# Side-chain replacements in a minibinder against a Hint domain-containing protein

The starting design was a helical minibinder of 89 residues that laid its second and fourth helices across a patch of loops, strands and helix on its target. That target was a Hedgehog/Intein (Hint) domain-containing protein from Roseovarius indicus, and the sequence used may represent one domain of it.

Target sequence: MKLLFVPKSRRAPMTLARTGDSLTIDGEAFDFSGLPDGGTLPREAIDCARIAGDVSRDAAGVLTVPLYLPHGPGAPRHTRFPDPMTLTEDGPVALPPYDTEPNRGA

Starting binder sequence: MKELEEIAKLAQEDPKEAARLLSQYLKENEELDPDGIYGAFLGILRGAKKLGDKKIAKIFYKVFKVYAKKYGISDEDVEEFKKEYEEVQ

Structure prediction before any mutation:
């Protein structure tokens, strides 16, 4: 499973966990296991504000899930310019940090 | 149109491949025949029912609702589709 991130300021932090072809987003499970190889699930078919675009499965069976990545006003560079993530294990997803420890403590 | 009928027929034997072809067809075509679309989705749902494949049925019910609204499929036809979907569950 691959996650693509679209950074989005002024939104609440997200929680994310994977179970196979499912993602639990803010505590709600979204199961993509019925999406065929080469298939696309339109964004409009997904009742989740965190989903940023269509969910697709390639010919090799790999899901790609576009997500908004929320960040605070002091978010570090890798949260504001996030790389794609490839998930190889189930469980909680370690997202880029919502914000940094403020530099006021430097 | 003929492609949607072929997808509906294929769904009787291989709903997974029919679902893949329908996904591709929807992506490539912006102006779609509502009757052809309904028939293709219904074929996939019935094929999934025959095989007990609840996961394909669930995904394609969600996709169907998007396209039913887009192409003006009647509320009566949507409700009938929903009743058949509930039988797969």
């Amino acid at each position: 499973m691959k996650l693509l991130f679209v950074p989005k300021s002024r939104r609440a932090p997200m929680t994310l966990a994977r179970t196979g072809d499912s993602l639990t987003i803010d505590g709600e499970a979204f199961d993509f296991s019925g999406l065929p190889d080469g298939g696309t699930l339109p964004r409009e078919a997904i009742d989740c504000a965190r989903i940023a675009g269509d969910v697709s499965r390639d010919a090799a069976g790999v899901l790609t899930v576009p997500l908004y990545l929320p960040h605070g006003p002091g978010a570090p560079r890798h949260t504001r310019f996030p790389d794609p993530m490839t998930l190889t294990e189930d469980g909680p997803v370690a997202l880029p940090p919502y914000d940094t420890e403020p530099n006021r403590g430097a | 149109m003929k492609e949607l009928e072929e997808i509906a027929k294929l769904a009787q034997e291989d709903p997974k491949e029919a679902a893949r072809l329908l996904s591709q067809y929807l992506k490539e075509n912006e102006e779609l025949d509502p009757d052809g679309i309904y028939g293709a989705f219904l074929g996939i749902l019935r094929g999934a029912k025959k095989l007990g494949d609840k996961k394909i049925a669930k995904i394609f019910y969600k996709v169907f609702k998007v396209y039913a609204k887009k192409y003006g499929i009647s509320d009566e036809d949507v409700e009938e589709f929903k009743k058949e979907y509930e039988e797969v569950q």

All structures and effects on binding described here were computed, and none was measured.

On binder helix 2, R20 rested against target P36 and D37, S23 lay against target G39, and K27 formed a hydrogen bond with target T40. On helix 4, K55 made a salt bridge with target D31 and a hydrogen bond with target S33. Hydrophobic side chains followed: I59 met target G34, L35 and L41, F60 met target P36, V63 met target P42, and V66 met target E44 and A45.

Each step was built on the baseline, the best design up to that point, and compared with it. Replacements always refer to binder residues.

## Helix 4 and the surface around target L41

Step 1 introduced E13→K/V63→A. E13 had no lasting contact with the target, while V63 lay against target P42. In the prediction, the binder appeared to bind about as tightly as before, and the baseline was kept. A63 only grazed target L41, P42 and A45, but binder Y67 now leaned on P42, which may have compensated for the smaller side chain.

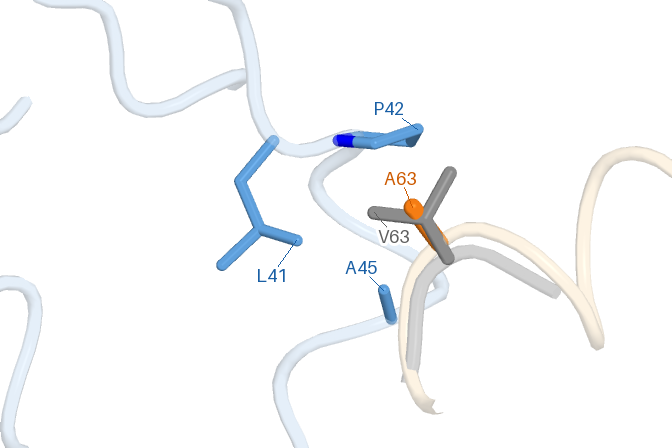
V63→A is shown with target L41, P42 and A45, with the old side chain gray, the new one orange and target residues blue. In every panel, a dashed line is a polar contact in that particular model; the discussion ignores those that don't recur across predictions.

Step 2 tried I56→F/K62→M. I56 had only brushed target G34, and K62 had scarcely reached target A45. Predicted binding went up, and this design became the baseline. F56 settled against target P36 and M62 against target L41 and A45. Binder K16 also gained contact with P36, while F60 lost it and R20 left target D37. Aromatic rings pair well with proline, and flexible methionine adapts to nonpolar surfaces, so better hydrophobic packing was a likely cause, although this step did not separate the two replacements.

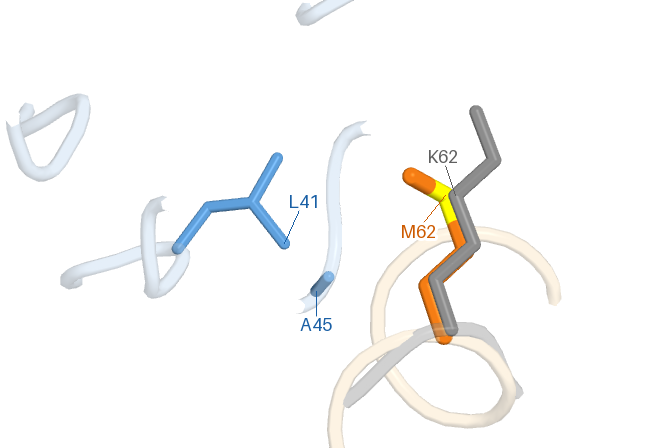
K62→M is shown with target L41 and A45.

Step 3 made F60→M/Y71→S, at positions that had no steady hold on the target in the baseline. The pair was predicted to benefit binding and was carried forward. Neither new residue engaged the target, but on helix 2, R20 gained contact with target G38, S23 formed a hydrogen bond to the backbone of target T40, and K27 regained its bond to T40. The effect was probably indirect, perhaps through a small adjustment in how the helices sat.

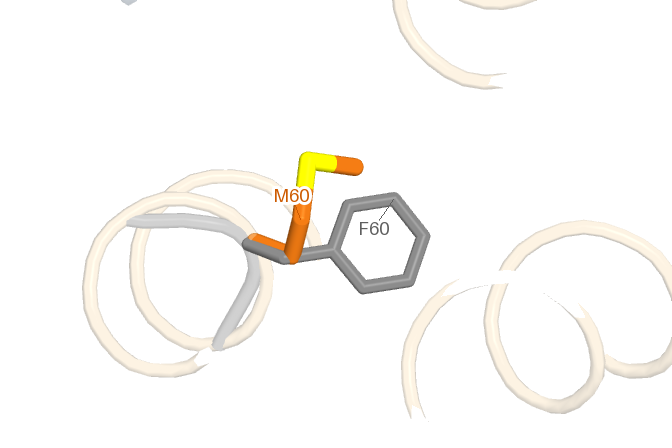
F60→M is shown, with no target residue near enough to draw.

Step 4 introduced M62→W/Y67→V. M62 had covered target L41 and A45, and Y67 had lightly touched target P42. Relative to the baseline, the pair seemed to strongly disfavor the modelled complex, and it was discarded. W62 kept only the L41 contact, and V67 had no stable partner. The bond from S23 to target T40 disappeared, as did a salt bridge between binder K70 and target E44. The bulky tryptophan may have fitted poorly, though removing the tyrosine could also have mattered.

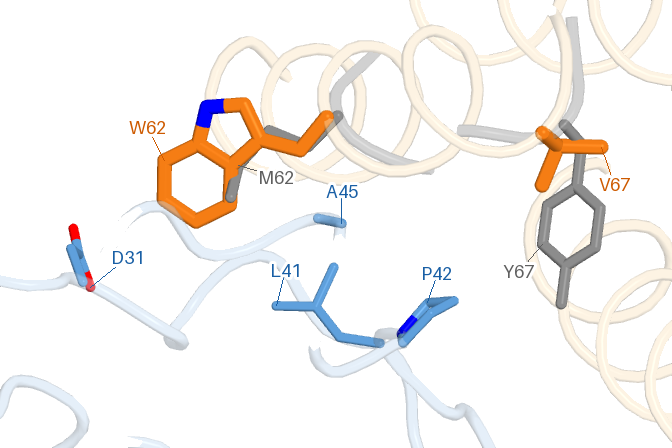
M62→W/Y67→V is shown with target D31, L41, P42 and A45.

## The flanks of the interface and the helices behind it

Step 5 combined R20→V/G39→A/K70→R. R20 had rested on target G38, binder G39 had no persistent target contact, and K70 had paired with target E44. The result was expected to be a superior binder and became the baseline. V20 and R70 kept the same partners, while S23 lost its bond to target T40, so the contacts did not explain the gain. A compact valine may suit the surface over a glycine, and alanine generally stabilizes a helix better than glycine, but neither effect was isolated.

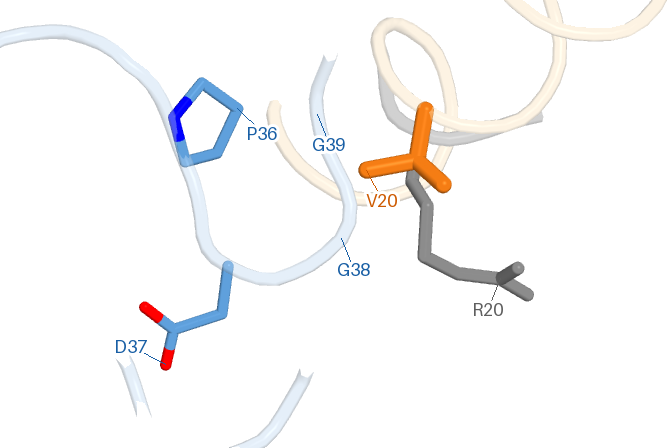
R20→V is shown with target P36, D37, G38 and G39.

Step 6 made P34→A/F81→I in helices 3 and 5, where neither original residue engaged the target. The computed complex was essentially no different in strength, and the baseline stood. The new side chains also stayed out of the interface, which probably explained the tolerance.

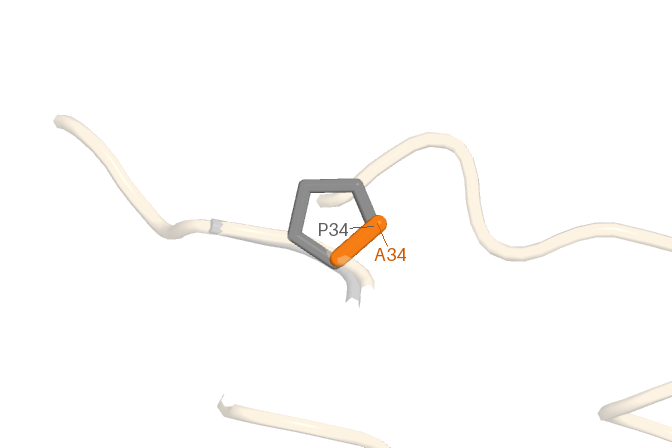
P34→A is shown, with no target residue within drawing range.

Step 7 introduced K16→W/M62→E/R70→Q. K16 had lain against target P36, M62 had covered target L41 and A45, and R70 had paired with target E44. The variant was predicted to bind far less tightly and was dropped. It could not be placed reliably on the target, so its contacts were unknown. Putting a carboxylate against a nonpolar patch, removing a charge pair and adding a large ring were all plausible costs.

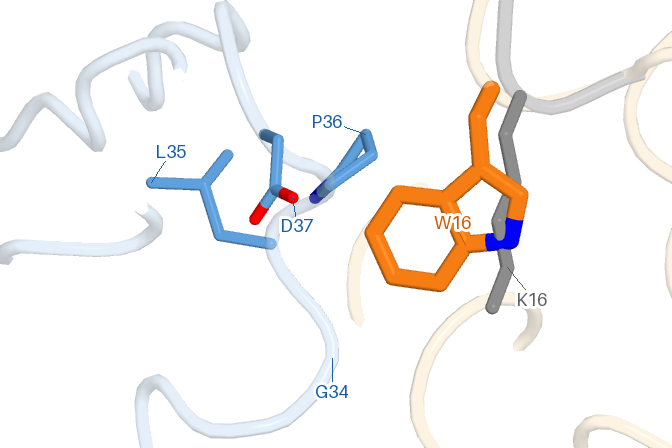
K16→W is shown with target G34, L35, P36 and D37, with the variant laid onto the earlier design's pose.

## The polar edge at target D31 and S33

Step 8 tried I37→V/K55→S/F81→I. Of the original residues, only K55 had engaged the target, bonding to D31 and S33. Predicted binding was flat, and the baseline was retained. S55 merely skimmed target S33 and G34, and target T40 exchanged its hydrogen bond with binder K27 for a backbone bond with S23. The lost salt bridge may have been worth little, as is common where water competes for charged groups.

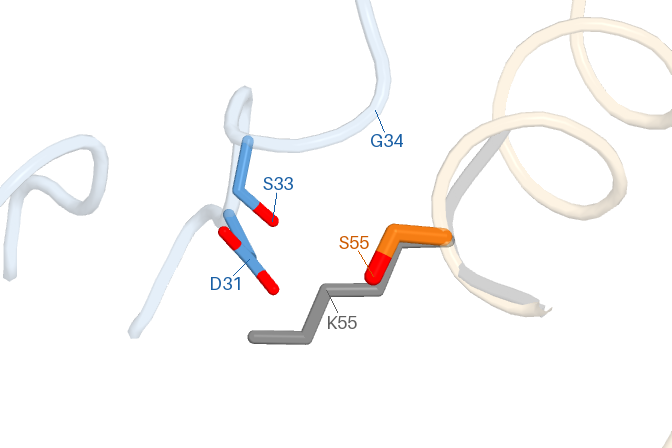
K55→S is shown with target D31, S33 and G34.

Step 9 made L26→F/K55→S, changing a helix 2 residue with no regular target contact along with the lysine that bonded to target D31 and S33. The pair was predicted to be neutral for binding and was not adopted. F26 found no partner, and S55 again only grazed target S33 and G34, supporting the view that the lysine was dispensable.

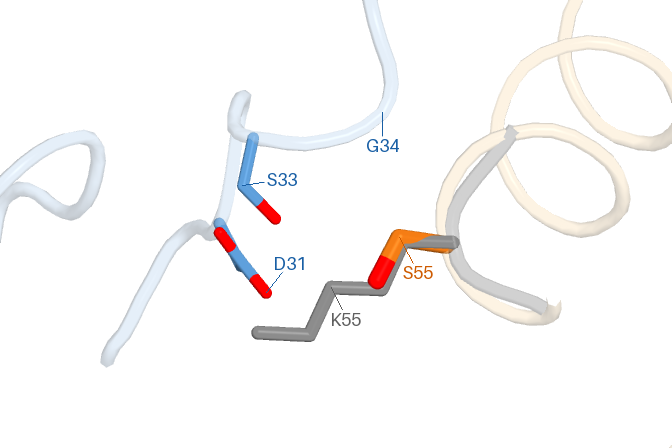
Target D31, S33 and G34 are drawn beside K55→S.

Step 10 introduced Y38→F/K55→S, removing the same lysine and the hydroxyl of a helix 3 tyrosine that lay outside the interface. Modelled complex formation seemed unaffected, so the baseline stayed. F38 made no lasting target contact, and S55 brushed target S33 and G34 as before. The hydroxyl apparently contributed little.

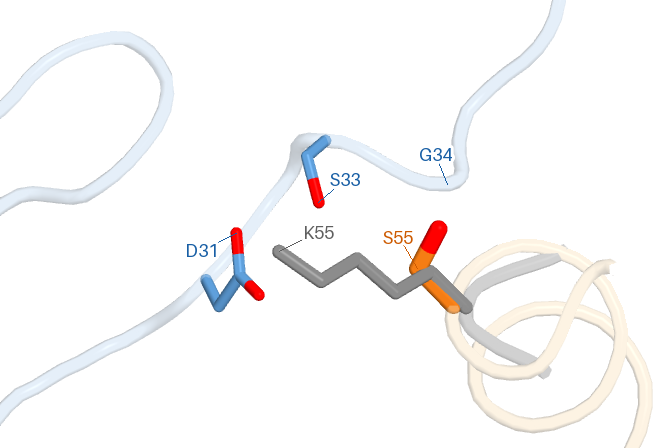
K55→S appears alongside target D31, S33 and G34.

## Helix 2 and the loop around target P36

Step 11 tried K27→V/F56→M. K27 had lain against target T40 and hydrogen-bonded to it, while F56 had rested on target P36. The variant was expected to be a far inferior binder and was set aside. V27 lost hold of the target, M56 only grazed target G34, and binder K16 also came away from P36. Uncovering the proline was a likely cause, although the two replacements were not tested separately.

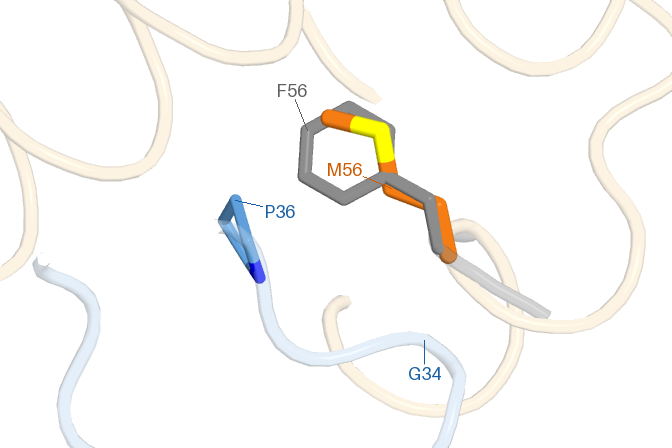
F56→M is shown with target G34 and P36.

Step 12 made K16→E/A19→V. K16 had pressed against target P36, which A19 just reached. The predicted complex was weaker, and the baseline was kept. Both E16 and V19 lay against P36, so lost contact was not the explanation. Glutamate may have been unwelcome near a target loop carrying the acidic D37, or valine may have crowded the site.

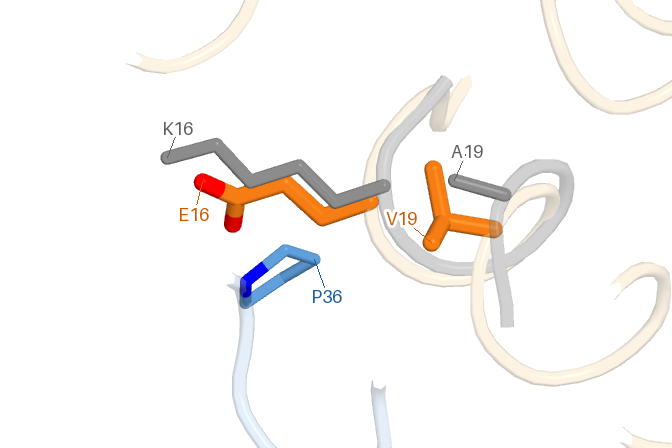
K16→E/A19→V is shown with target P36.

Step 13 introduced K16→F/M62→I, changing the residues that met target P36 and target L41 and A45, respectively. In the model, the binder appeared to bind much less tightly, and the pair was rejected. F16 and I62 retained those same partners, leaving the decline unexplained by contacts. Possibly the branched isoleucine fitted poorly, or position 16 benefited from a positive charge.

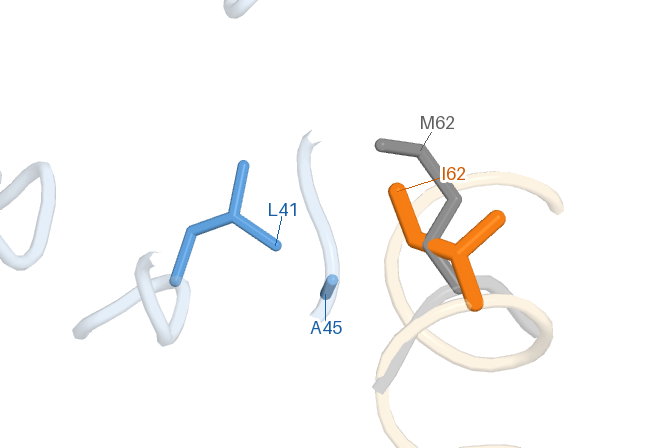
M62→I is shown with target L41 and A45.

## The polar contacts and the nonpolar patch between them

Step 14 combined V20→S/K55→M/R70→N. V20 had rested on target G38, K55 had bonded to target D31 and S33, and R70 had paired with target E44. Computed binding went down, and the baseline remained. S20 kept the G38 contact and added a hydrogen bond to the backbone of target D37, M55 lay against target D31 and G34, and N70 had no steady partner. Because losing K55 had been tolerated before, the missing salt bridge to E44 was a reasonable suspect, though not a proven one.

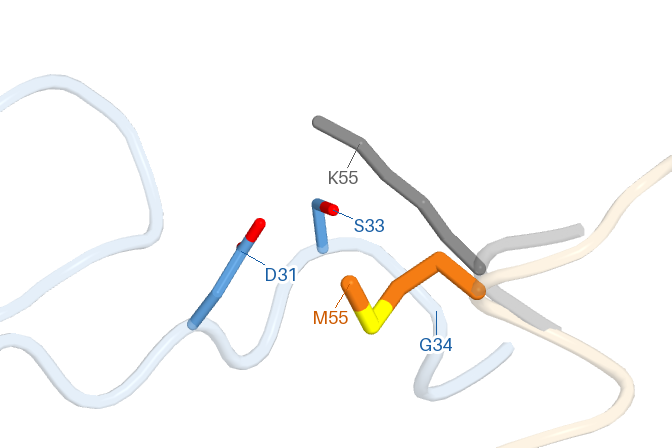
K55→M is shown with target D31, S33 and G34.

Step 15 brought together L26→F/I37→V/K55→S, of which only K55 had contacted the target, at D31 and S33. The combination was predicted to be neutral and was not carried forward. F26 and V37 stayed out of the interface, S55 hydrogen-bonded to target S33, and binder K27 lost its contacts with target T40. This suggested that neither lysine was essential.

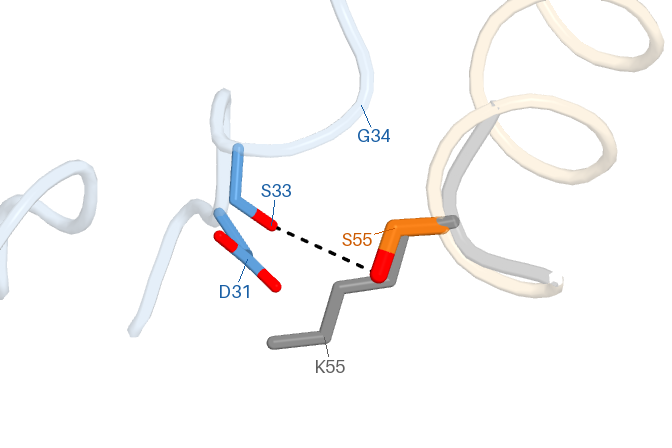
K55→S is drawn next to target D31, S33 and G34.

Step 16 made Q12→E/M62→K/F81→I. M62 had covered target L41 and A45, while the other two had no stable target contact. Formation of the predicted complex seemed unaffected, and the baseline was unchanged. The restored K62 only brushed A45, and E12 and I81 found no partners. Methionine thus seemed optional, which pointed indirectly to F56 as the larger contributor in step 2.

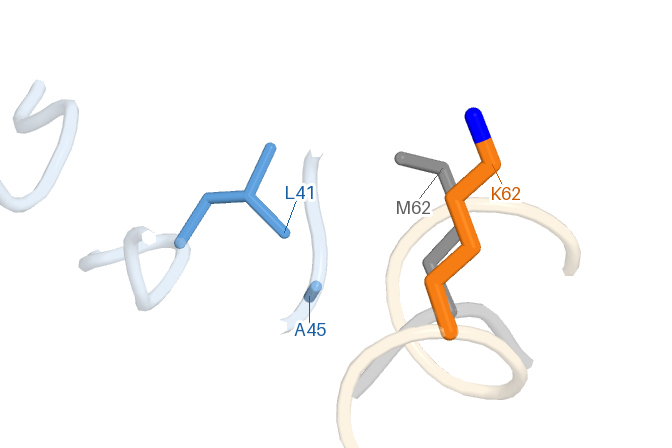
M62→K is shown with target L41 and A45.

Step 17 tried K27→E/R70→K. K27 had bonded to target T40, and R70 to target E44. The variant was expected to be a roughly equivalent binder and was not adopted. K70 preserved the salt bridge, while E27 sat close to the like-charged target D54. Tolerance of this charge reversal suggested that the loss in step 11 owed more to replacing F56.

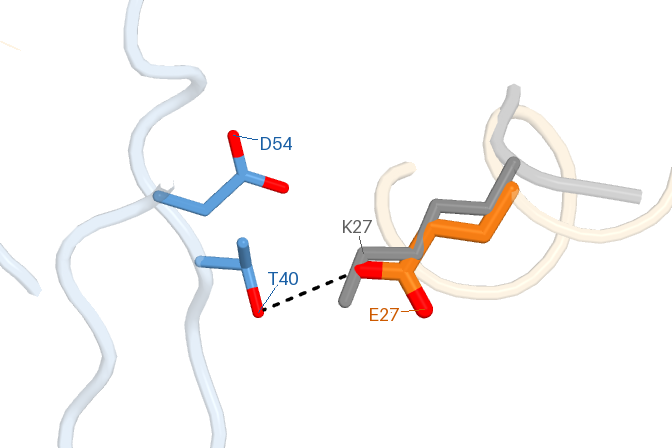
K27→E is shown with target T40 and D54.

Step 18 introduced K55→P/M62→F, replacing the partner of target D31 and S33 and the partner of target L41 and A45. The modelled complex was weaker, so the baseline stood. P55 scarcely reached target S33 and G34, and F62 only skimmed A45. Proline may have disturbed the backbone of helix 4, and a rigid ring may have fitted less readily than a flexible chain at position 62.

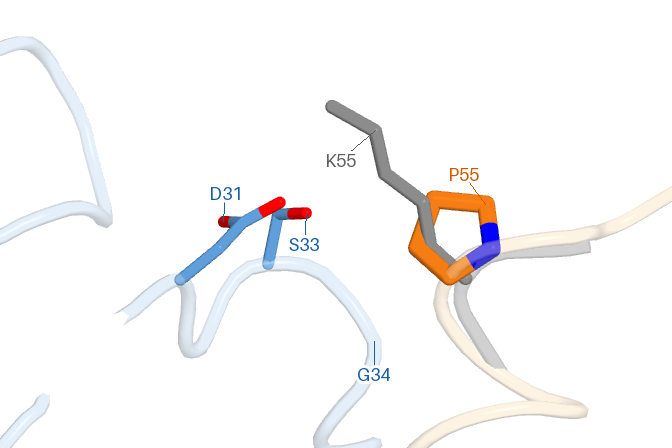
K55→P is shown with target D31, S33 and G34.

Step 19 made I59→L/M62→F. I59 had nestled against target G34, L35 and L41, and M62 against target L41 and A45. The binder was predicted to bind far less tightly, and the pair was discarded. L59 kept the same partners, while F62 again only grazed A45. The drop exceeded that of step 18, hinting that the shape of isoleucine mattered at position 59, although I59→L was never tried alone.

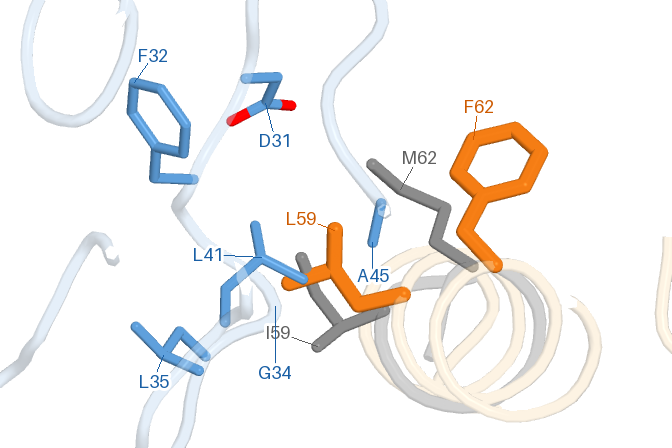
I59→L/M62→F is shown with target D31, F32, G34, L35, L41 and A45.

## The interface as a whole

The best design overall came from step 5 and carried R20→V/G39→A/I56→F/F60→M/K62→M/K70→R/Y71→S. Its predicted binding was far better than that of the starting design, and its interface was modelled with confidence.

Final binder sequence: MKELEEIAKLAQEDPKEAAVLLSQYLKENEELDPDGIYAAFLGILRGAKKLGDKKFAKIMYMVFKVYAKRSGISDEDVEEFKKEYEEVQ

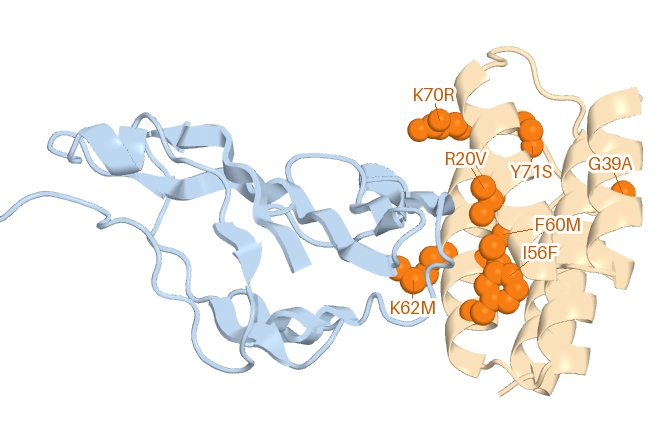
The whole final complex is shown with the target pale blue, the binder pale orange and side chains that differ from the start as orange spheres.

Against this target, the predictions favored a hydrophobic face on binder helix 4: an aromatic ring at position 56 against target P36, isoleucine at 59 against target G34, L35 and L41, and a flexible, unbranched chain at 62, where methionine covered target L41 and A45 but lysine also served. Small nonpolar residues completed the face, with valine or alanine at 63 near target P42 and a valine at 66, never varied, over target E44 and A45.

Around that face, they favored lysine at binder position 16 beside target P36, valine at 20 over target G38, and arginine or lysine at 70 to pair with target E44. The polar contacts of binder K27 and K55 appeared dispensable. Since replacements came in groups, each preference remained an inference. On the same evidence, the choices to avoid were losing the ring at 56, leucine at 59, proline at 55, aromatic or acidic residues at 16, an uncharged residue at 70, and aromatic, branched or acidic side chains at 62.